The target is a class F sortase from a Dehalococcoidia bacterium.

Target sequence: MSMRIPSLGVEAPIEPIGLVEGRNQLDVPEWNNIGWYHIYDKPGFGTSSLYSAHKDYWPNKKGPFYALTELQAGDQIVVVMDDGREYVYEVFFQRRYTREDIPMYDLIWPHKARNAELLRPDGEEWITLYTCGGDFVERTEGGPGYYLHRDVVIGRLVEKIPPPAVGTLEGGQR

Starting minibinder, 65 residues: SMFNPPSNPEAYEKWLKRRRRRLMRALERAKRRLARGEDPPMIELMIEVIREMLEFVDEELRKMR

A model of the two together, with the target as the first chain:
């Protein structure tokens, strides 16, 4: 399972985060991987999914969501399943929040969101990308600083691409 | 998935209590890792999600009393 974001040149593995069976720690993804909060079912089930990844990684590495704020309405986010199925989302929402003001309730449960712009209509499926951003505070002792803001991007499912058919293209049949 | 609840009310309450316990353990571990300076950006994001999931579970349990 992987994610592609063509306009940003992102292609990275997806790992589950949270209470996943068989993980022995907080399930933080590898620094170059995208974390999937496995709250709901997988893509294509008519639900919504929350993902996070590094913006940067101390001291000087760029994470998968380094350029997340450069996404624009109409840009694509693609989730690629292990069997080659693809789920294509189009960006329709981008917002920067402070840590204090981020509406986590609405981002986790968009089907019952209180903010109208975050309320997912019945029959839609969303993808939500979430990372650190904005003002940066350095540590005086050296080591990783931290961001005071959060950047959120939401896309709407617009296309489901079936896996490649084995041998279907050889004779031009089917 | 973390949120595939049973439909039976008694099973749902038991499931909620089990989820609450696991989420509380996950939150406590995350706080200890953050205090040690382990990957502060990603741990902070994860704590925000866990806290909101706990609030949801606690609200659901209140409805069942």
């Amino acid at each position: 399972m992987s994610m592609r974001i063509p306009s940003l040149g992102v292609e990275a593995p997806i790992e589950p985060i949270g209470l996943v069976e068989g993980r022995n720690q907080l399930d933080v993804p590898e620094w170059n991987n995208i974390g999937w909060y496995h709250i709901y079912d997988k893509p294509g089930f008519g639900t919504s999914s929350l993902y996070s990844a590094h913006k940067d990684y101390w001291p000087n590495k760029k994470g998968p969501f380094y350029a997340l704020t450069e996404l624009q309405a109409g840009d694509q986010i693609v989730v690629v399943m292990d069997d080659g199925r693809e789920y294509v989302y189009e960006v329709f929402f981008q917002r920067r929040y402070t840590r204090e003001d981020i509406p986590m309730y609405d981002l986790i449960w968009p089907h019952k969101a209180r903010n109208a712009e975050l309320l997912r209509p019945d029959g839609e499926e969303w993808i939500t990308l979430y990372t650190c951003g904005g003002d940066f505070v350095e540590r005086t002792e050296g080591g990783p600083g931290y961001y005071l803001h959060r950047d959120v991007v939401i896309g709407r499912l617009v296309e489901k691409i079936p896996p490649p058919a084995v041998g279907t293209l050889e004779g031009g049949q089917r | 998935s973390m949120f595939n609840p049973p439909s039976n009310p008694e099973a749902y309450e038991k499931w909620l209590k089990r989820r609450r316990r696991r989420l509380m353990r996950a939150l406590e571990r995350a706080k200890r890792r953050l205090a040690r300076g382990e990957d502060p950006p990603m741990i902070e994001l994860m704590i925000e999600v866990i806290r909101e999931m706990l609030e949801f579970v606690d609200e659901e349990l209140r409805k069942m009393r």

Every structure and outcome described here was predicted by computer, and none has been tested in the laboratory.

## Round 1: Arg22 and Glu52

The starting binder received two replacements, p.Arg22Glu and p.Glu52Gly, and came out ahead in the prediction. In its first helix, Arg22 had rested against target Leu19, whereas Glu22 lay near the like charge of target Glu21. In its second helix, Glu52 had pressed against target Met104, Tyr105 and Ile108, which Gly52 only grazed, along with Trp109.

Binder Met53 gained contact with target Ile108, and binder Glu55 and Phe56 with target Tyr105. Removing a charged side chain may have let the helix settle onto this hydrophobic patch, though neither replacement was tested alone. Both were carried forward in the working design.

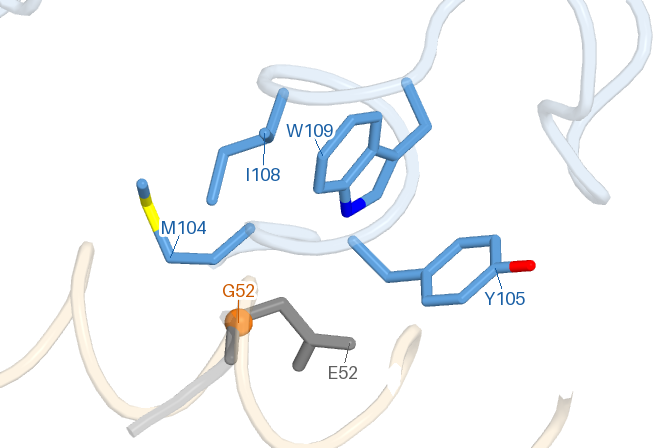
The p.Glu52Gly site beside target Met104, Tyr105, Ile108 and Trp109, with the old residue in gray, the new in orange and the target's in blue. Here and below, any dashes link polar atoms that lie close in one sampled model; only those that persist from model to model count as bonds in the text.

## Round 2: Leu45

With p.Leu45Asp, the binder ranked far lower than the working design. Leu45, in the second helix, had nestled among target Tyr130, Thr131, Cys132 and Arg150, and the aspartate variant could not be placed reliably on the target. Burying a carboxylate there was probably too costly, even near an arginine. Leucine stayed.

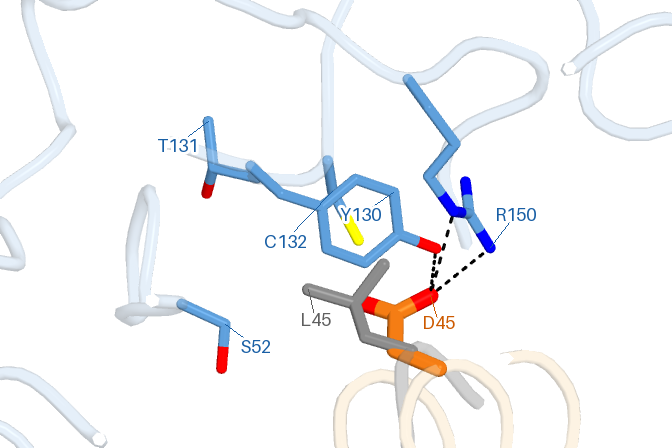
The p.Leu45Asp site with target Ser52, Tyr130, Thr131, Cys132 and Arg150.

## Round 3: Met2

The replacement p.Met2Leu, in the binder's N-terminal loop, left the ranking about the same and was not kept. Methionine had touched target Leu19, His38 and Ile39, while leucine touched Gly18, Leu19 and His38. Both made backbone hydrogen bonds with target His38 and Ile39, which may explain why either hydrophobic side chain served.

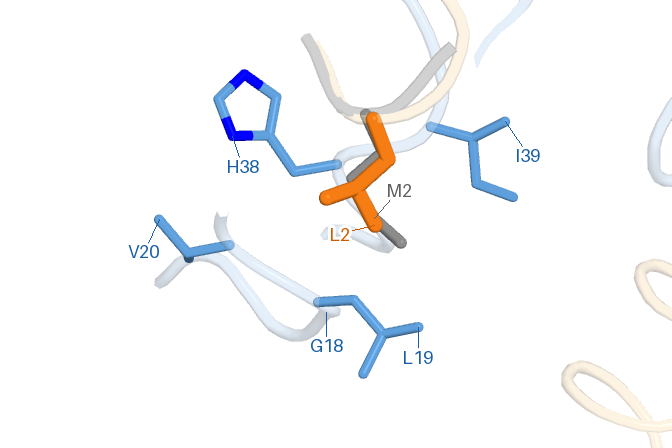
The p.Met2Leu site with target Gly18, Leu19, Val20, His38 and Ile39.

## Round 4: Met46

A variant carrying p.Met46Phe came out roughly level with the working design. From the second helix, Met46 had lain against target Asp27 and Val28. The larger ring kept Asp27 and traded Val28 for target Ile17, Leu19 and Tyr37. Reaching these hydrophobic neighbors brought no clear benefit, and methionine remained.

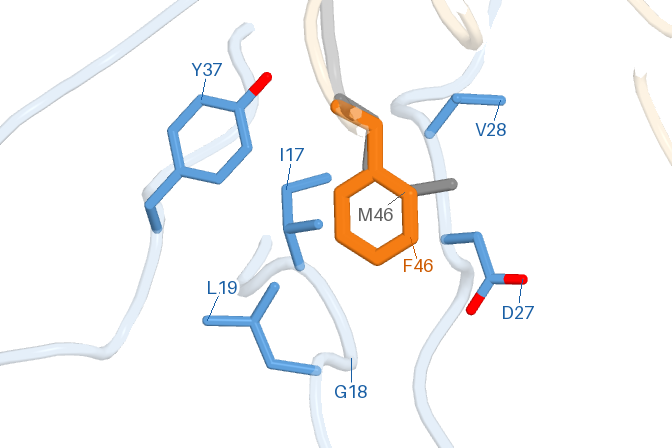
The p.Met46Phe site with target Ile17, Gly18, Leu19, Asp27, Val28 and Tyr37.

## Round 5: Glu55

Predicted binding hardly changed with p.Glu55Met. Late in the second helix, Glu55 had leaned on target Tyr105 and formed a salt bridge with target Arg114. Uncharged methionine kept only the tyrosine contact, suggesting that this salt bridge was dispensable. The replacement was set aside.

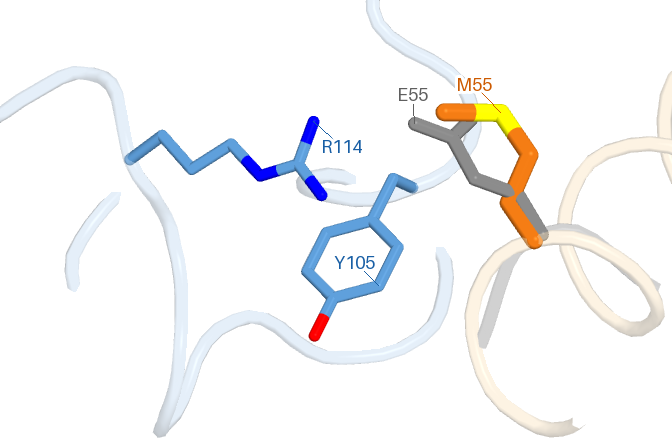
The p.Glu55Met site with target Tyr105 and Arg114.

## Round 6: Gly52

Next came p.Gly52Leu, which fell far behind in the prediction. Glycine had only skimmed target Met104, Tyr105, Ile108 and Trp109, and with leucine no trustworthy arrangement of the complex emerged. Although that patch is hydrophobic, space may have been tight enough to admit the original flexible glutamate but exclude a branched leucine. Glycine was retained.

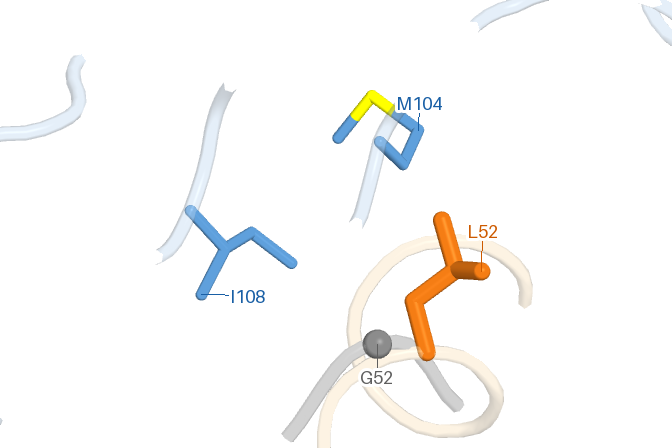
The p.Gly52Leu site with target Met104 and Ile108.

## Round 7: Met2 and Met53

Together, p.Met2Leu and p.Met53Leu ranked about the same as the working design. Binder Leu2 met target Leu19 and Val20, keeping the backbone hydrogen bond to His38 but losing the one to Ile39. In the second helix, Leu53 preserved methionine's contacts with target Ile39, Ile108 and Trp109, though not Leu19. The similar side chains apparently covered enough of the same surface, and neither was adopted.

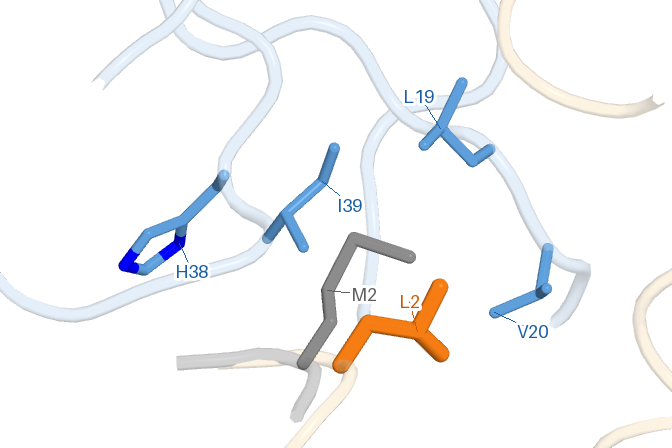
The p.Met2Leu site with target Leu19, Val20, His38 and Ile39.

## Round 8: Glu55

The replacement p.Glu55Asp made little difference to the ranking. Although one carbon shorter, aspartate maintained both the contact with target Tyr105 and the salt bridge with target Arg114, so exact length seemed unimportant here. The working design kept glutamate.

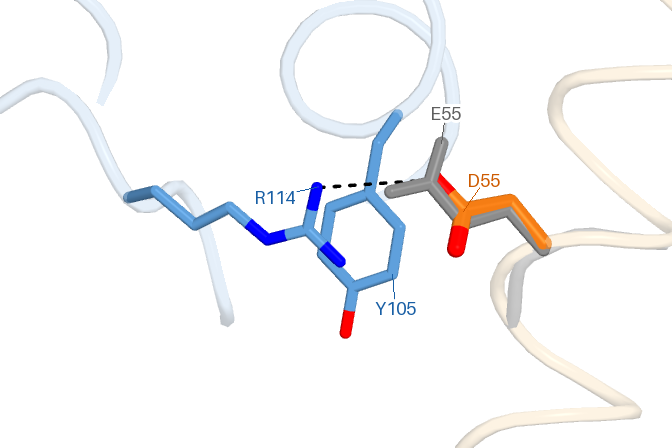
The p.Glu55Asp site with target Tyr105 and Arg114.

## Round 9: Ile50

With p.Ile50Val, the binder was predicted to bind about as tightly as before. This second-helix position exchanged a contact with target Leu19 for one with target Leu26. One hydrophobic contact plausibly made up for the other, and isoleucine stayed.

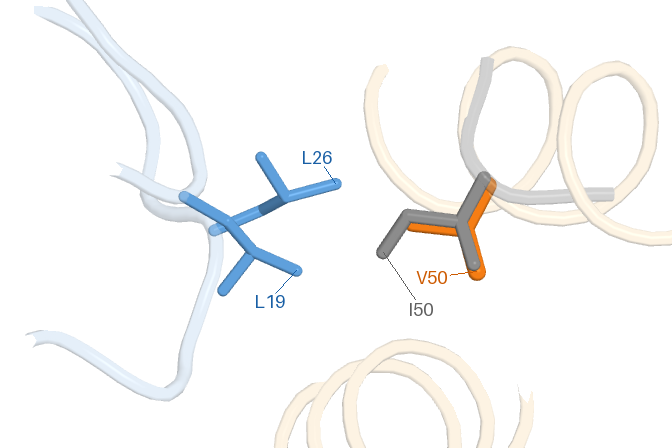
The p.Ile50Val site with target Leu19 and Leu26.

## Round 10: Leu45 and Val49

Combining p.Leu45Ser with p.Val49Leu gave a design predicted to bind far more weakly. Binder Ser45 still touched target Tyr130 and made a backbone hydrogen bond to it, but lost leucine's contacts with target Thr131, Cys132 and Arg150. One helical turn along, Leu49 kept target Tyr37 and Met104 while exchanging Leu50 for Ile108.

A small polar residue probably filled the site of binder Leu45 poorly, in keeping with round 2, but the extra bulk at position 49 may also have hurt. Both replacements were dropped.

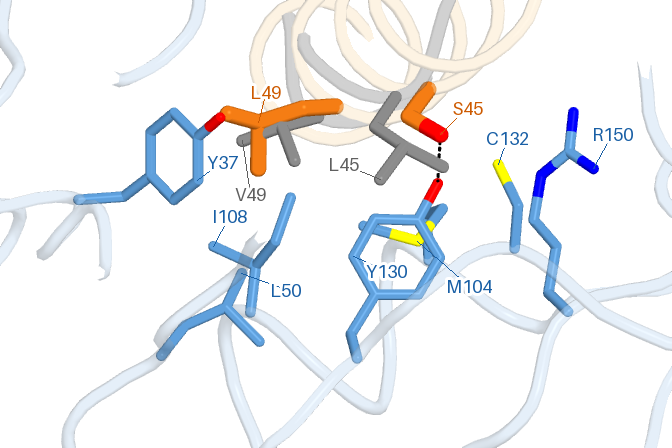
The p.Val49Leu and p.Leu45Ser sites with target Tyr37, Leu50, Met104, Ile108, Tyr130, Cys132 and Arg150.

## Round 11: Arg19

The ranking held steady after p.Arg19Met. Neither side chain at this first-helix position made a lasting contact with the target, which probably explains why removing the charge mattered so little. The working design was left as it was.

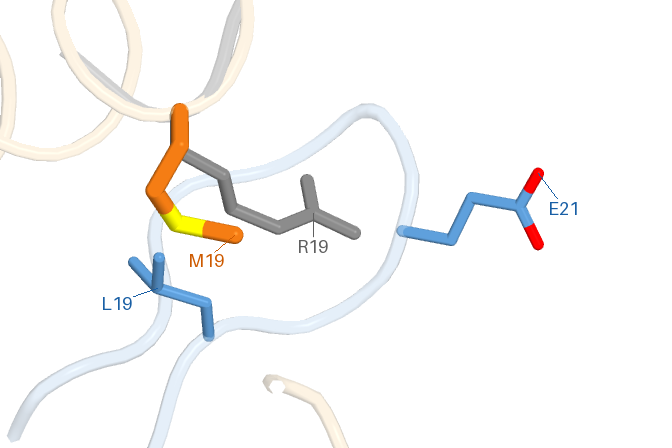
The p.Arg19Met site with target Leu19 and Glu21.

## Round 12: Met46

The p.Met46Ile variant finished about even with the working design and was not kept. Isoleucine retained methionine's contact with target Val28 and reached target Leu26 and Tyr37 in place of Asp27. Taken with round 4, this suggested that the position accepted hydrophobic side chains of quite different shapes.

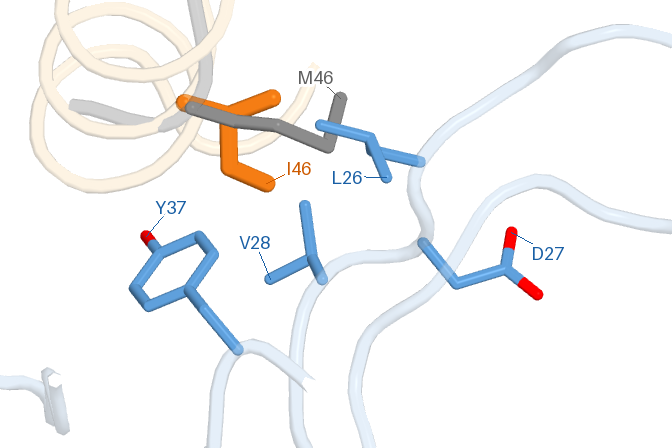
The p.Met46Ile site with target Leu26, Asp27, Val28 and Tyr37.

## Round 13: Arg33 and Val49

The pair p.Arg33Leu and p.Val49Pro came out behind in the prediction. In the first helix, Arg33 had formed a salt bridge with target Asp27, whereas leucine merely brushed target Leu26 and Val28. Binder Pro49 kept valine's contacts with target Tyr37, Leu50 and Met104 and added Tyr130.

Proline lacks the amide hydrogen that a helix uses for backbone bonding, so it may have strained the second helix. The lost salt bridge could equally have been responsible. Neither replacement went forward.

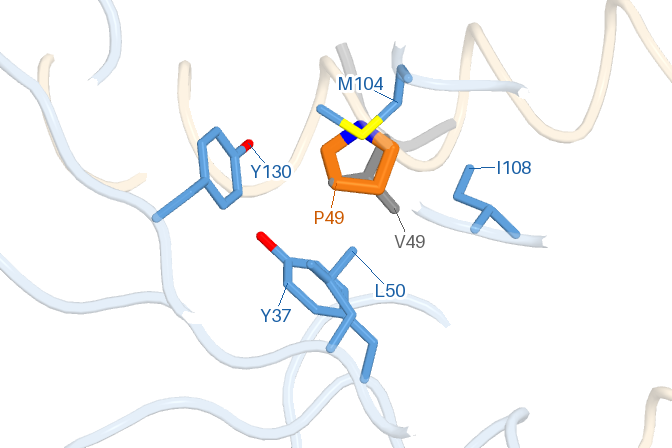
The p.Val49Pro site with target Tyr37, Leu50, Met104, Ile108 and Tyr130.

## Round 14: Glu55

Introducing p.Glu55Gln left predicted binding essentially unchanged. The neutral amide stayed against target Tyr105 but gave up the salt bridge with target Arg114, and binder Glu59 lost its hydrogen bond to that tyrosine. As in round 5, a charge at position 55 appeared optional. Glutamate remained.

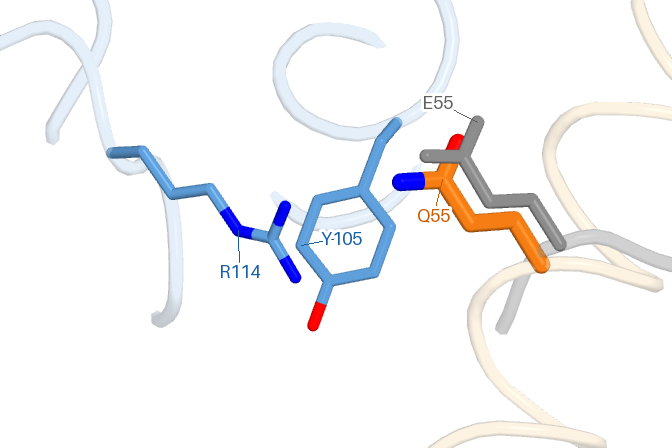
The p.Glu55Gln site with target Tyr105 and Arg114.

## Round 15: Ile43

With p.Ile43Phe, the binder ranked higher and became the new working design. Near the start of the second helix, both isoleucine and phenylalanine lay against target Val28. Elsewhere, binder Leu45 gained a backbone hydrogen bond to target Tyr130, and binder Ser1 lost a hydrogen bond to target Asp41.

Those same two shifts had occurred in round 7 without benefit, so the contacts did not explain the gain. The broad ring may simply have covered the valine better.

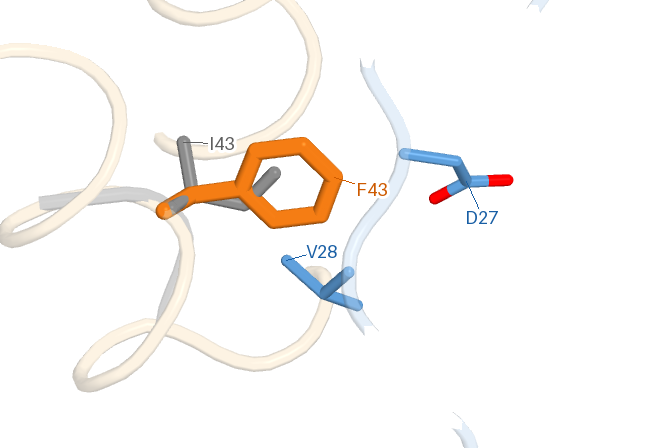
The p.Ile43Phe site with target Asp27 and Val28.

## Round 16: Asp39 and Pro40

The adjacent replacements p.Asp39Ser and p.Pro40Ser ranked far lower and were discarded. In the loop before the second helix, Asp39 had touched target Val28 and hydrogen-bonded to target His54, while binder Pro40 had sat against target Pro144. Both serines made only glancing contact with Pro144, as did binder Ser39 with target Arg139.

At the binder's N-terminus, Met2 and Phe3 also lost backbone hydrogen bonds to target His38 and Ile39, respectively. Aspartate followed by proline often stabilizes the start of a helix, so losing the pair may have shifted the whole binder. Their separate roles were not tested.

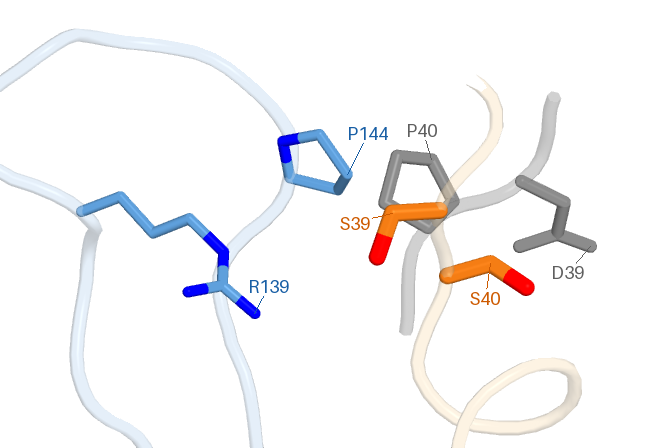
The p.Asp39Ser and p.Pro40Ser sites with target Arg139 and Pro144, the old binder superimposed on the new pose.

## Round 17: Glu55 and Glu59

A binder with p.Glu55Asp and p.Glu59Phe was predicted to bind more weakly than the working design. Both second-helix glutamates had contacted target Tyr105 and formed salt bridges with target Arg114, and Glu59 had also hydrogen-bonded to the tyrosine. The new residues scarcely reached this patch.

Because p.Glu55Asp alone had been neutral in round 8, the change at position 59 or the combined loss was the likelier cause, although that test used an earlier working design. Neither replacement was kept.

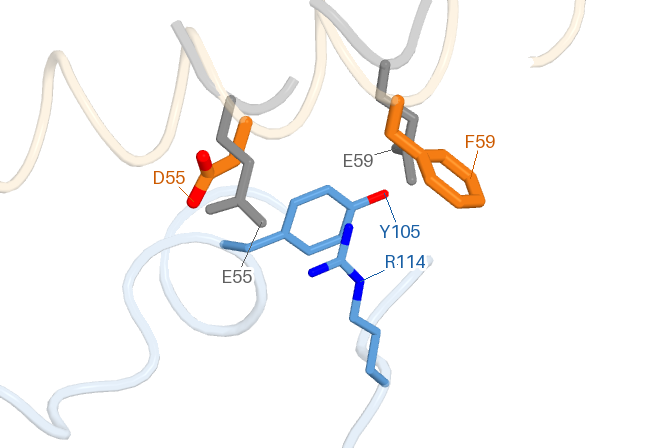
The p.Glu59Phe and p.Glu55Asp sites with target Tyr105 and Arg114.

## The final design

The best design came from round 15 and carried p.Arg22Glu, p.Ile43Phe and p.Glu52Gly. It ranked far higher than the starting binder, and its interface was predicted with confidence.

Final sequence: SMFNPPSNPEAYEKWLKRRRRELMRALERAKRRLARGEDPPMFELMIEVIRGMLEFVDEELRKMR

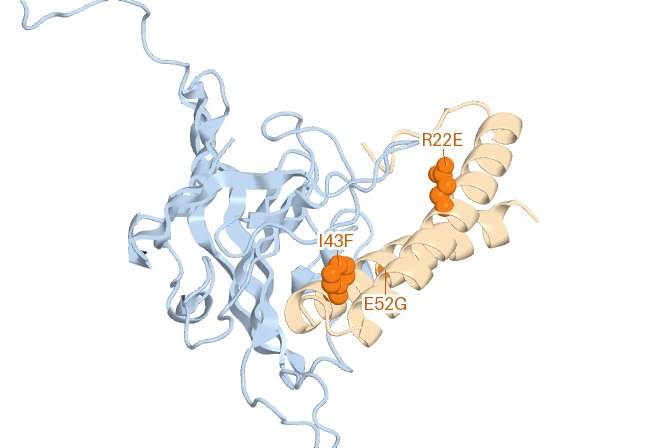
The whole final complex, with the target in pale blue, the binder in pale orange and the side chains that differ from the start as orange spheres.

## What the predictions favor

Against this target, the predictions favored a hydrophobic face along the binder's second helix. Leu45 sat against target Tyr130 and Cys132, flanked by binder Met42 near target Val28 and His54, and binder Val49 near target Tyr37 and Leu50. Phenylalanine was preferred to isoleucine at position 43. The best design had glycine at 52, with binder Met53 and Phe56 covering the patch around target Ile108 and Trp109.

Polar contacts bordered this face. The backbone of binder residues 2 and 3 paired with target His38 and Ile39, and binder Asp39, followed by Pro40, reached target His54. Binder Arg33 complemented target Asp27, binder Glu44 and Glu48 met target Arg150, and binder Glu59 engaged target Tyr105 and Arg114, though none of these charged residues was tested alone.

Binder positions 2, 46, 50 and 53 tolerated the hydrophobic alternatives tried, and position 55 needed no charge. The predictions argued against aspartate at 45 and leucine at 52. On the less direct evidence of paired replacements, they also discouraged serine at 45 with leucine at 49, proline at 49 with the loss of Arg33, removing the Asp39 and Pro40 pair, and giving up both salt bridges to target Arg114.